Student: What is the target?

Tutor: A DUF3168 domain-containing protein from Alphaproteobacteria, possibly just one domain of it. The site spans a helical stretch, neighboring strand residues and a connecting loop.

Student: The target sequence is: MRELSGDATSVLLRALGRRLGAAEWRIENLASDEWASVTFTGARHAVTLILGGADAAANADRFLDGLEAAEFRLRGHILADIALVQREDGMESVRLRIEALTVEES

The starting binder, a nanobody, is: QVQLQESGGGLVQAGGSLRLSCAASGRGFEILIMGWYRQAPGKERELVATILDDALFSYADSVRGRFTIARDNAKNTVYLQMNSLNPEDTAVYYCNAIVRDFVTGRVYNYWGQGTQVTVSS

Co-folded model of the target and the binder:
Amino acid sequence: MRELSGDATSVLLRALGRRLGAAEWRIENLASDEWASVTFTGARHAVTLILGGADAAANADRFLDGLEAAEFRLRGHILADIALVQREDGMESVRLRIEALTVEES
Amino acid sequence: QVQLQESGGGLVQAGGSLRLSCAASGRGFEILIMGWYRQAPGKERELVATILDDALFSYADSVRGRFTIARDNAKNTVYLQMNSLNPEDTAVYYCNAIVRDFVTGRVYNYWGQGTQVTVSS
């Protein structure tokens, strides 16, 4: 089975999904804005994740632990930056707003 | 514009099974994520399952082990196999897709009209 190369949004979502593992999660919102310069092509991403279930807060803590220093494999792209922008805790849910910057590998 | 059409709902006895399908139609888009949500009377819509591909998916704890989500990218269709149904699974089931518009590059959320699943005791 061949790993499919995708655009920046798809490869980012796959990497986030792998990091979430067996947690109950869903994507509430997703925005990606592509940019290009003479030298670089990349994208800015805003992803809103909802973690659910009784373990939502613990799973959010594990997901966020070391997030900004994590090594993400983004086939065909480089993750230049990723950060938690906002976290909102509910009774059995946690909303995480994540922002990321990707650059295409030439 | 994307349209989502669910099918496969109906009335089933407790312990039974149903298979839901949702086909996405339209042009000029790439489907990034598909999923199933449900809403019982008087309750908020809740996640059932979501899928990026055959290796990356998530289930609500309440359905894990009983429901299986699968996606056929060639047909832009998502399926939900629901086994060991109980009356608490009674709800309207909604298909969801997060898509990317080829022209603008923007990402949009689309919802189906829903299909009723009723599980009798």

How should I read the comparisons?

Tutor: Structures and effects on binding are all computed, not measured. Numbering runs sequentially along each chain, without an antibody scheme. Each candidate is compared with the parent sequence, the best design so far.

Student: What does L52Q+R100E do?

Tutor: It comes out far behind in the prediction, with no reliable binding position. In the parent, CDR2's Leu52 packs against target Leu13, Arg14 and Trp25, while CDR3's Arg100 pairs with target Asp7 and hydrogen-bonds to Thr9. Added polarity or charge reversal could be responsible.

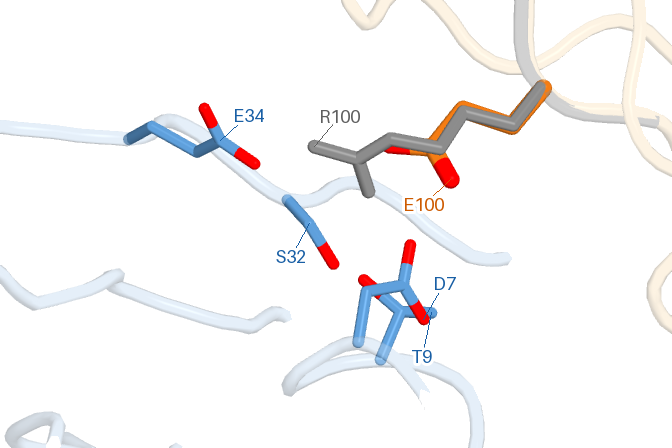
R100E laid onto the parent's pose near target Asp7 and Thr9, with the old side chain gray, the new orange and target residues blue. Dashes in these pictures mark polar contacts in a single prediction; the description keeps to bonds found in a majority of the models.

Student: And S58D+I98L?

Tutor: This is computed to be very unfavorable, and the placement is uncertain. Ser58 in CDR2 hydrogen-bonds to the backbone of target Ala23 and Trp25; Ile98 in CDR3 rests against target Ile27. Aspartate may fit poorly against that backbone, though the changes can't be separated.

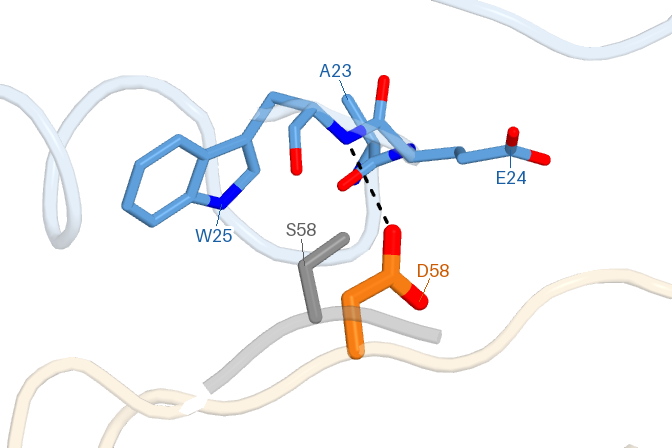
S58D beside target Ala23, Glu24 and Trp25.

Student: What about T50S+L56F, both in CDR2?

Tutor: That is expected to hurt. Binder Thr50 packs against target Trp25 and Arg26, whereas serine, a methyl smaller, only grazes Trp25. Phe56 keeps leucine's contacts with target Arg14 and Arg18 but loses Gly17. Binder Leu52 also leaves Trp25, suggesting looser packing overall.

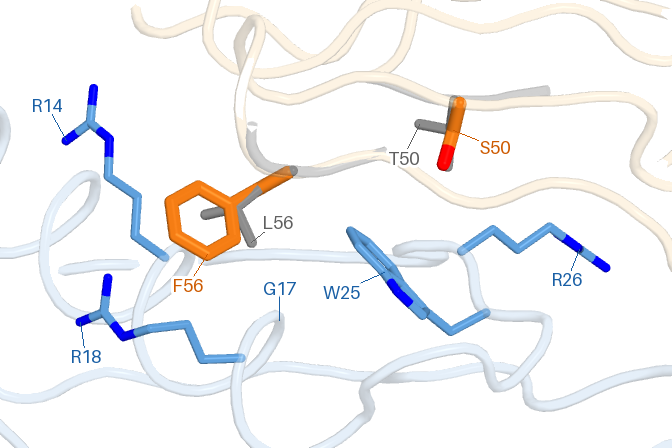
T50S and L56F with target Arg14, Gly17, Arg18, Trp25 and Arg26.

Student: How does D53N+L56E+S58N fare?

Tutor: It is predicted to be strongly deleterious, leaving no dependable pose. It removes the charge behind binder Asp53's salt bridge to target Arg14, makes hydrophobic Leu56 acidic and enlarges Ser58. Any of these might matter.

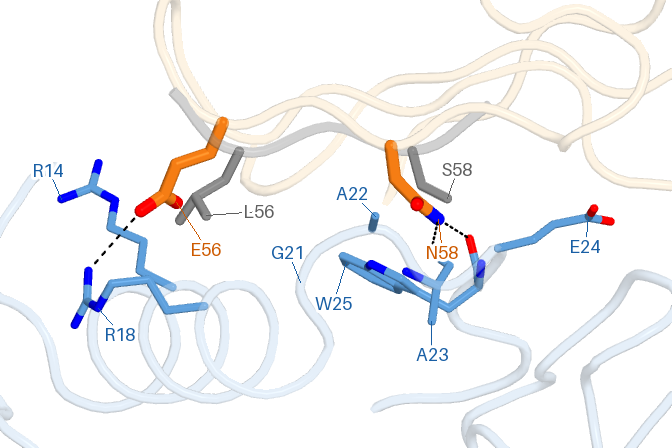
S58N and L56E near target Arg14, Arg18, Ala23 and Trp25.

Student: S58I+R100T?

Tutor: The prediction puts it far behind and cannot settle the complex. At binder position 58, isoleucine lacks serine's hydroxyl; at 100, threonine cannot form arginine's salt bridge with target Asp7.

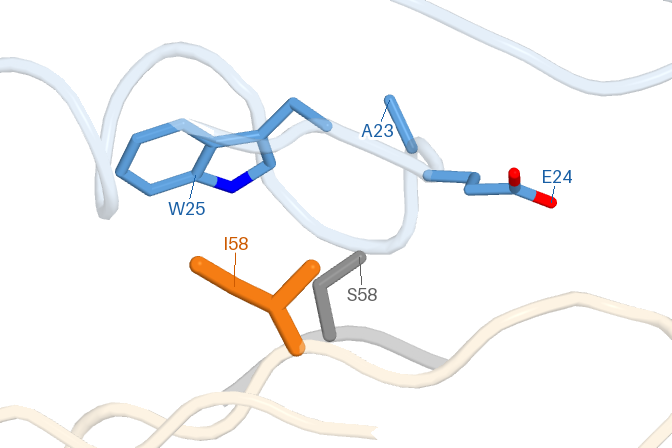
S58I next to target Ala23, Glu24 and Trp25.

Student: What does S58M do alone?

Tutor: It is expected to hurt greatly, and no convincing arrangement emerges. This isolates binder Ser58. I infer that a small hydroxyl suits the target backbone at Ala23 and Trp25, where methionine adds bulk and cannot donate a side-chain hydrogen bond.

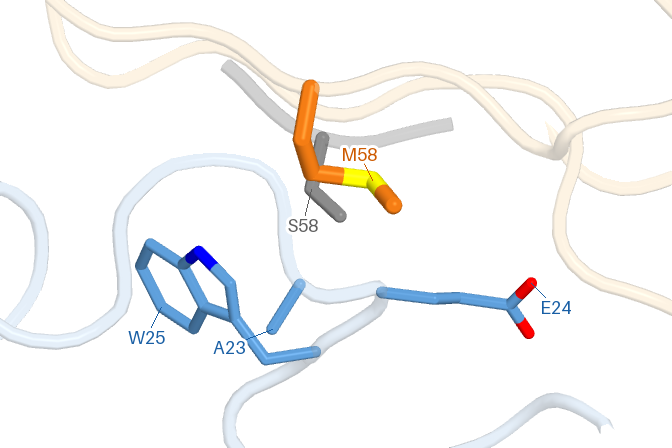
S58M alongside target Ala23, Glu24 and Trp25.

Student: And S58G+Y59H+R100K?

Tutor: These are computed to be highly unfavorable, with docking unresolved. Binder Tyr59 only brushes target Glu24, and lysine preserves Arg100's charge. Glycine removes Ser58's hydroxyl, a plausible but unproven cause.

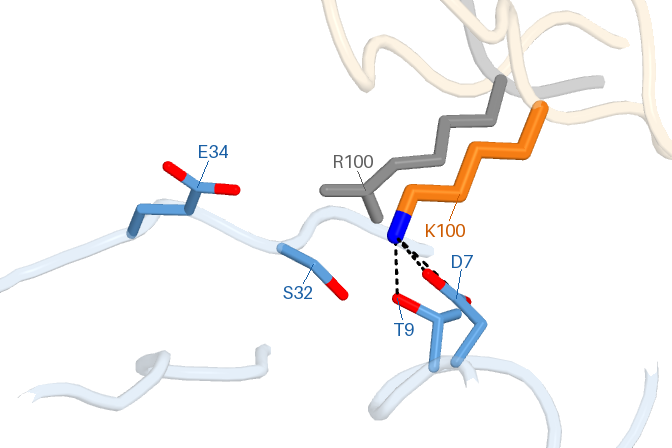
R100K near target Asp7 and Thr9.

Student: What happens with L52S+L56V?

Tutor: It falls far behind in the prediction, without a trustworthy pose. Both binder leucines lie against the target helix, Leu56 covering Arg14, Gly17 and Arg18. Shorter side chains probably leave that surface poorly filled.

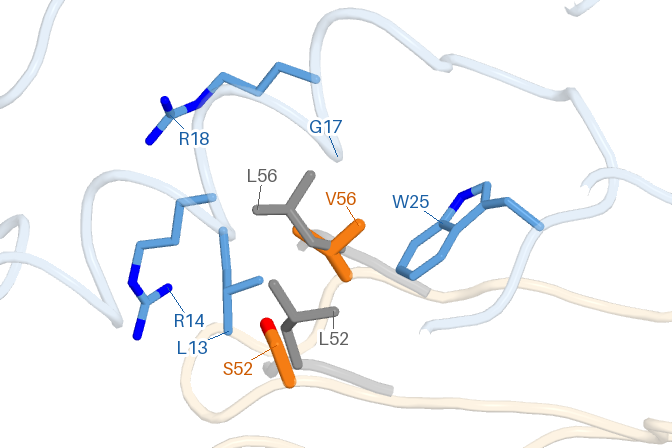
L52S and L56V laid onto the parent's pose by target Leu13, Arg14, Gly17, Arg18 and Trp25.

Student: What about V107I, in CDR3?

Tutor: It is predicted to be strongly beneficial and becomes the parent sequence. Valine packs against target Leu30; isoleucine keeps that contact and reaches Ala31. One extra carbon seems to cover more of this hydrophobic strand surface.

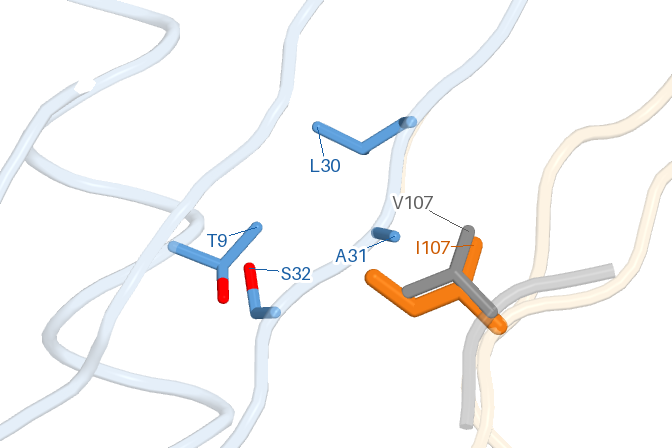
V107I with target Leu30, Ala31 and Ser32.

Student: How about L52K+S58N+R100S?

Tutor: That is expected to hurt badly, and its position is unclear. It puts a charge into binder Leu52's largely nonpolar contact and disturbs Ser58 again. It also replaces Arg100, which in this parent hydrogen-bonds to target Thr9 without the salt bridge.

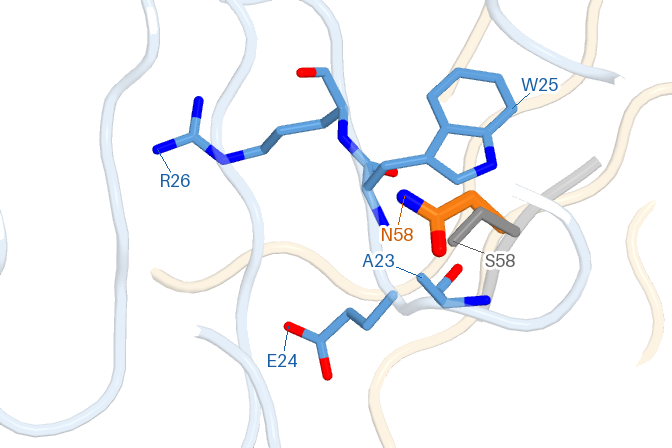
S58N laid onto the parent's pose beside target Ala23, Trp25 and Arg26.

Student: Y59Q+R100S?

Tutor: The pair is computed to be very unfavorable, with no secure placement. Binder Tyr59 scarcely meets target Glu24, and Arg100 supplies a hydrogen bond to Thr9. Those modest contacts don't explain so large a drop.

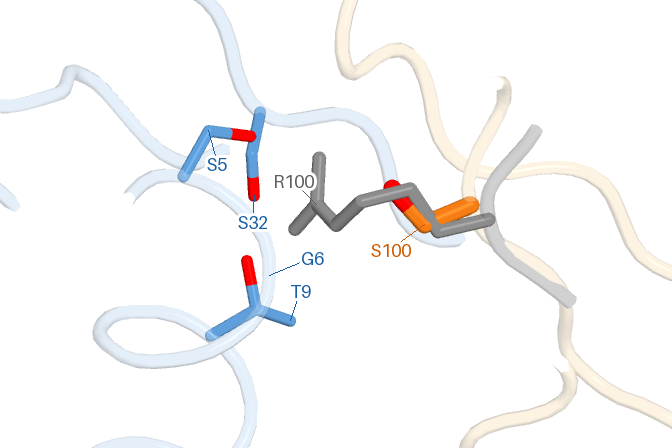
R100S near target Ser5, Gly6 and Thr9.

Student: And L56F+F57P+R100G?

Tutor: It comes out far behind in the prediction, which finds no credible pose. Binder Leu56's helix contact and Arg100's hydrogen bond are both at stake. Phe57 only skims target Trp25, but proline could distort the CDR2 backbone right beside Ser58.

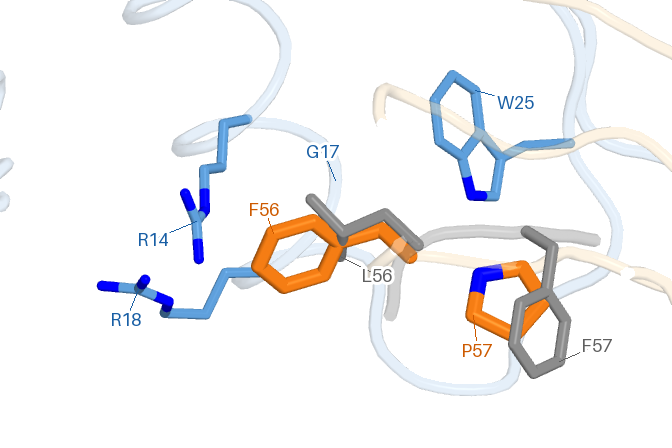
L56F and F57P near target Arg14, Gly17, Arg18 and Trp25.

Student: What does R100L do alone?

Tutor: It is predicted to be neutral, so the parent stays. Leucine gives up the hydrogen bond to target Thr9 and lightly touches Ser5 and Gly6, while binder Leu52 loses target Arg14. Arginine therefore appears dispensable here.

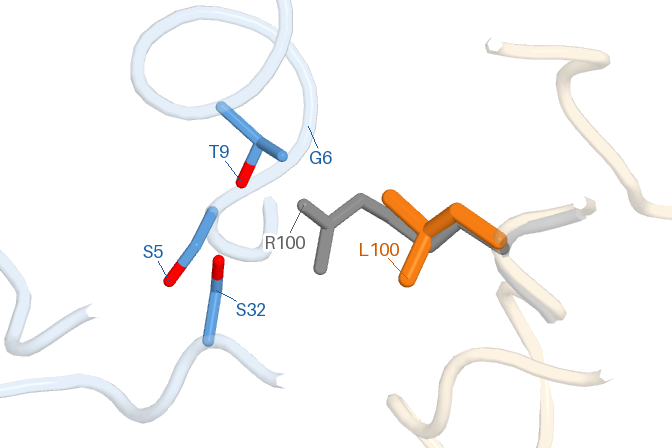
R100L by target Ser5, Gly6 and Thr9.

Student: What about I33F+F57Q?

Tutor: This is also predicted to be neutral, and isn't kept. In CDR1, Ile33 contacts target Leu13 and Ile27; phenylalanine contacts Trp25, Arg26 and Ile27. Binder Gln57 makes no lasting contact. Binder Glu30 gains a hydrogen bond to target Ser10, but Thr50, Leu52 and Leu56 of the binder each lose some packing, so gains and losses may cancel.

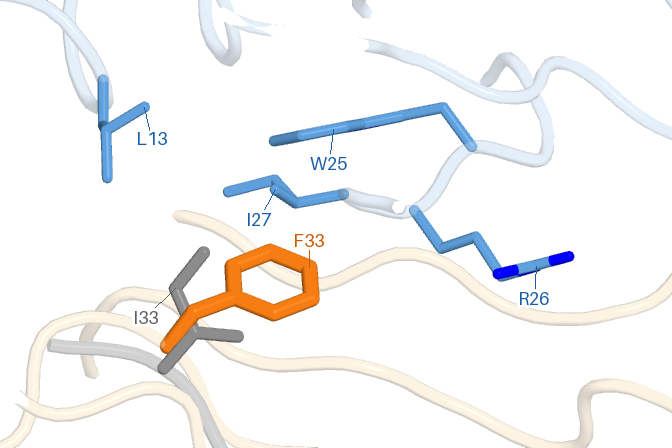
I33F among target Leu13, Trp25, Arg26 and Ile27.

Student: L32I+I33W+L56I?

Tutor: Together they are expected to hurt considerably. Binder position 32 remains peripheral and Ile56 keeps leucine's partners, but Trp33 holds only target Ile27, losing Leu13. Binder Thr50 and Leu52 both lose target Trp25, and Thr50 loses Arg26 too. The bulky tryptophan may push CDR2 away.

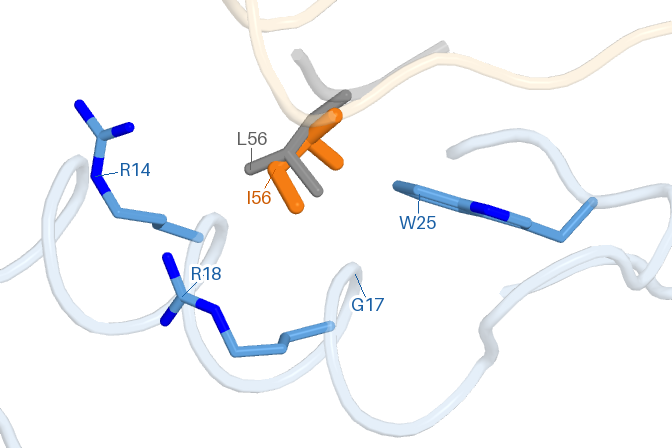
L56I against target Arg14, Gly17, Arg18 and Trp25.

Student: How does L52G fare?

Tutor: It is predicted to be severely deleterious, with no well-defined complex. Glycine deletes the side chain spanning target Leu13, Arg14 and Trp25. This single change suggests that binder Leu52 is a hydrophobic anchor between helix and strand.

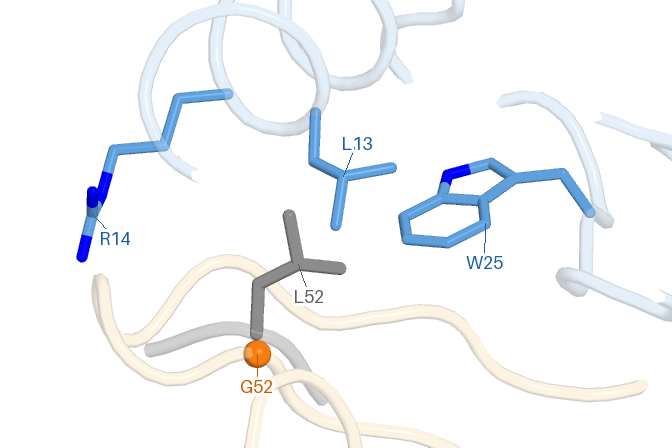
L52G laid onto the parent's pose by target Leu13, Arg14 and Trp25.

Student: And I33F+T50L+F57Y?

Tutor: The prediction places it far behind. Binder Phe33 adds target Trp25 to isoleucine's contacts, Leu50 keeps threonine's partners, and Tyr57 remains marginal. Binder Leu56 gains target Leu13 and Trp25, but Leu52 loses all its packing. Larger neighbors may crowd out that anchor.

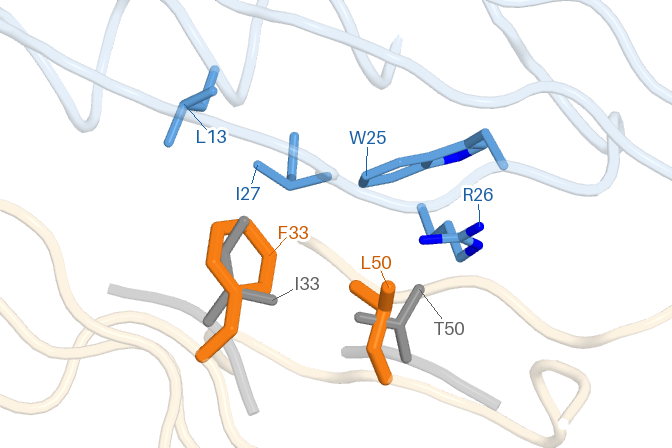
I33F and T50L with target Leu13, Trp25, Arg26 and Ile27.

Student: What happens with E30R+R100Y+F102L?

Tutor: It is computed to be favorable and becomes the parent sequence. Glu30 in CDR1 hardly touches the target; arginine packs against target Gly6 and Asp7 and forms a salt bridge with the latter. Binder Tyr100 trades the Thr9 hydrogen bond for one to target Arg2's backbone, packing against Arg2, Ser5 and Gly6. Binder Leu102 reaches target Glu3, where phenylalanine had no steady partner.

Elsewhere, binder Leu32 gains target Thr9 and Ser10, Ile33 shifts from target Leu13 and Ile27 to Trp25, and Thr50 loses target Arg26. Better coverage of the target's N-terminal end probably helps, though no single change can be credited.

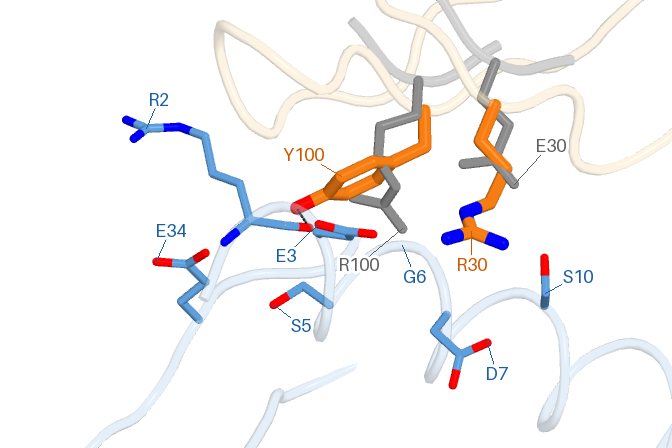
R100Y and E30R with target Arg2, Ser5, Gly6, Asp7 and Ser10.

Student: And F57A+V103G?

Tutor: It comes out ahead in the prediction and is kept. Binder Ala57 gives up a faint contact with target Trp25, and Gly103 retains valine's backbone hydrogen bond to target Arg2. Binder Ile33 returns from Trp25 to target Leu13 and Ile27, and binder Asp53 gains a hydrogen bond to target Ser10. Binder Leu56 and Ile107 lose target Arg14 and Ser32, respectively. Neither new residue adds a contact, so the benefit may be indirect, through loop adjustment.

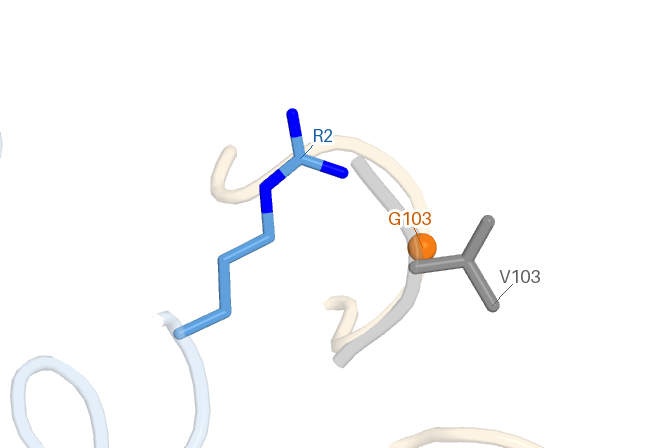
V103G beside target Arg2.

Student: Which design is best overall?

Tutor: That one, carrying E30R+F57A+R100Y+F102L+V103G+V107I. It comes out far ahead of the start in the prediction, with a confidently modelled interface.

Its sequence is: QVQLQESGGGLVQAGGSLRLSCAASGRGFRILIMGWYRQAPGKERELVATILDDALASYADSVRGRFTIARDNAKNTVYLQMNSLNPEDTAVYYCNAIVYDLGTGRIYNYWGQGTQVTVSS

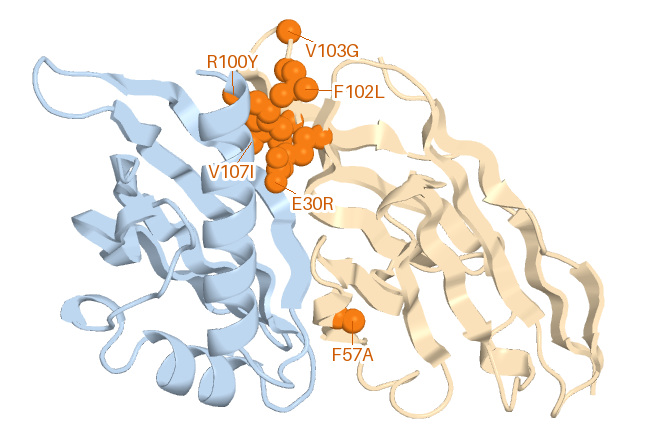
The final complex, with the target pale blue, the binder pale orange and side chains differing from the start as orange spheres.

Student: What does this target want from a binder?

Tutor: The predictions favor a snug CDR2: small, hydroxyl-bearing Ser58 against the target backbone at Ala23 and Trp25, and hydrophobic Leu52 against target Leu13 and Trp25. Binder Ile33, Thr50 and Leu56 supply medium-sized packing around them, while acidic Asp53 and Asp54 pair with target Arg14 and Arg18.

The clearest predicted gain is the larger aliphatic Ile107 over target Leu30 and Ala31. Also favored, as a group, are a positive binder Arg30 facing target Asp7, with aromatic Tyr100 and aliphatic Leu102 along the target's N-terminal end. Small residues are favored as a pair at binder positions 57 and 103.

The predictions argue against replacing Ser58 or shrinking Leu52 and, less directly, against making Leu52 polar or crowding it with bulky neighbors.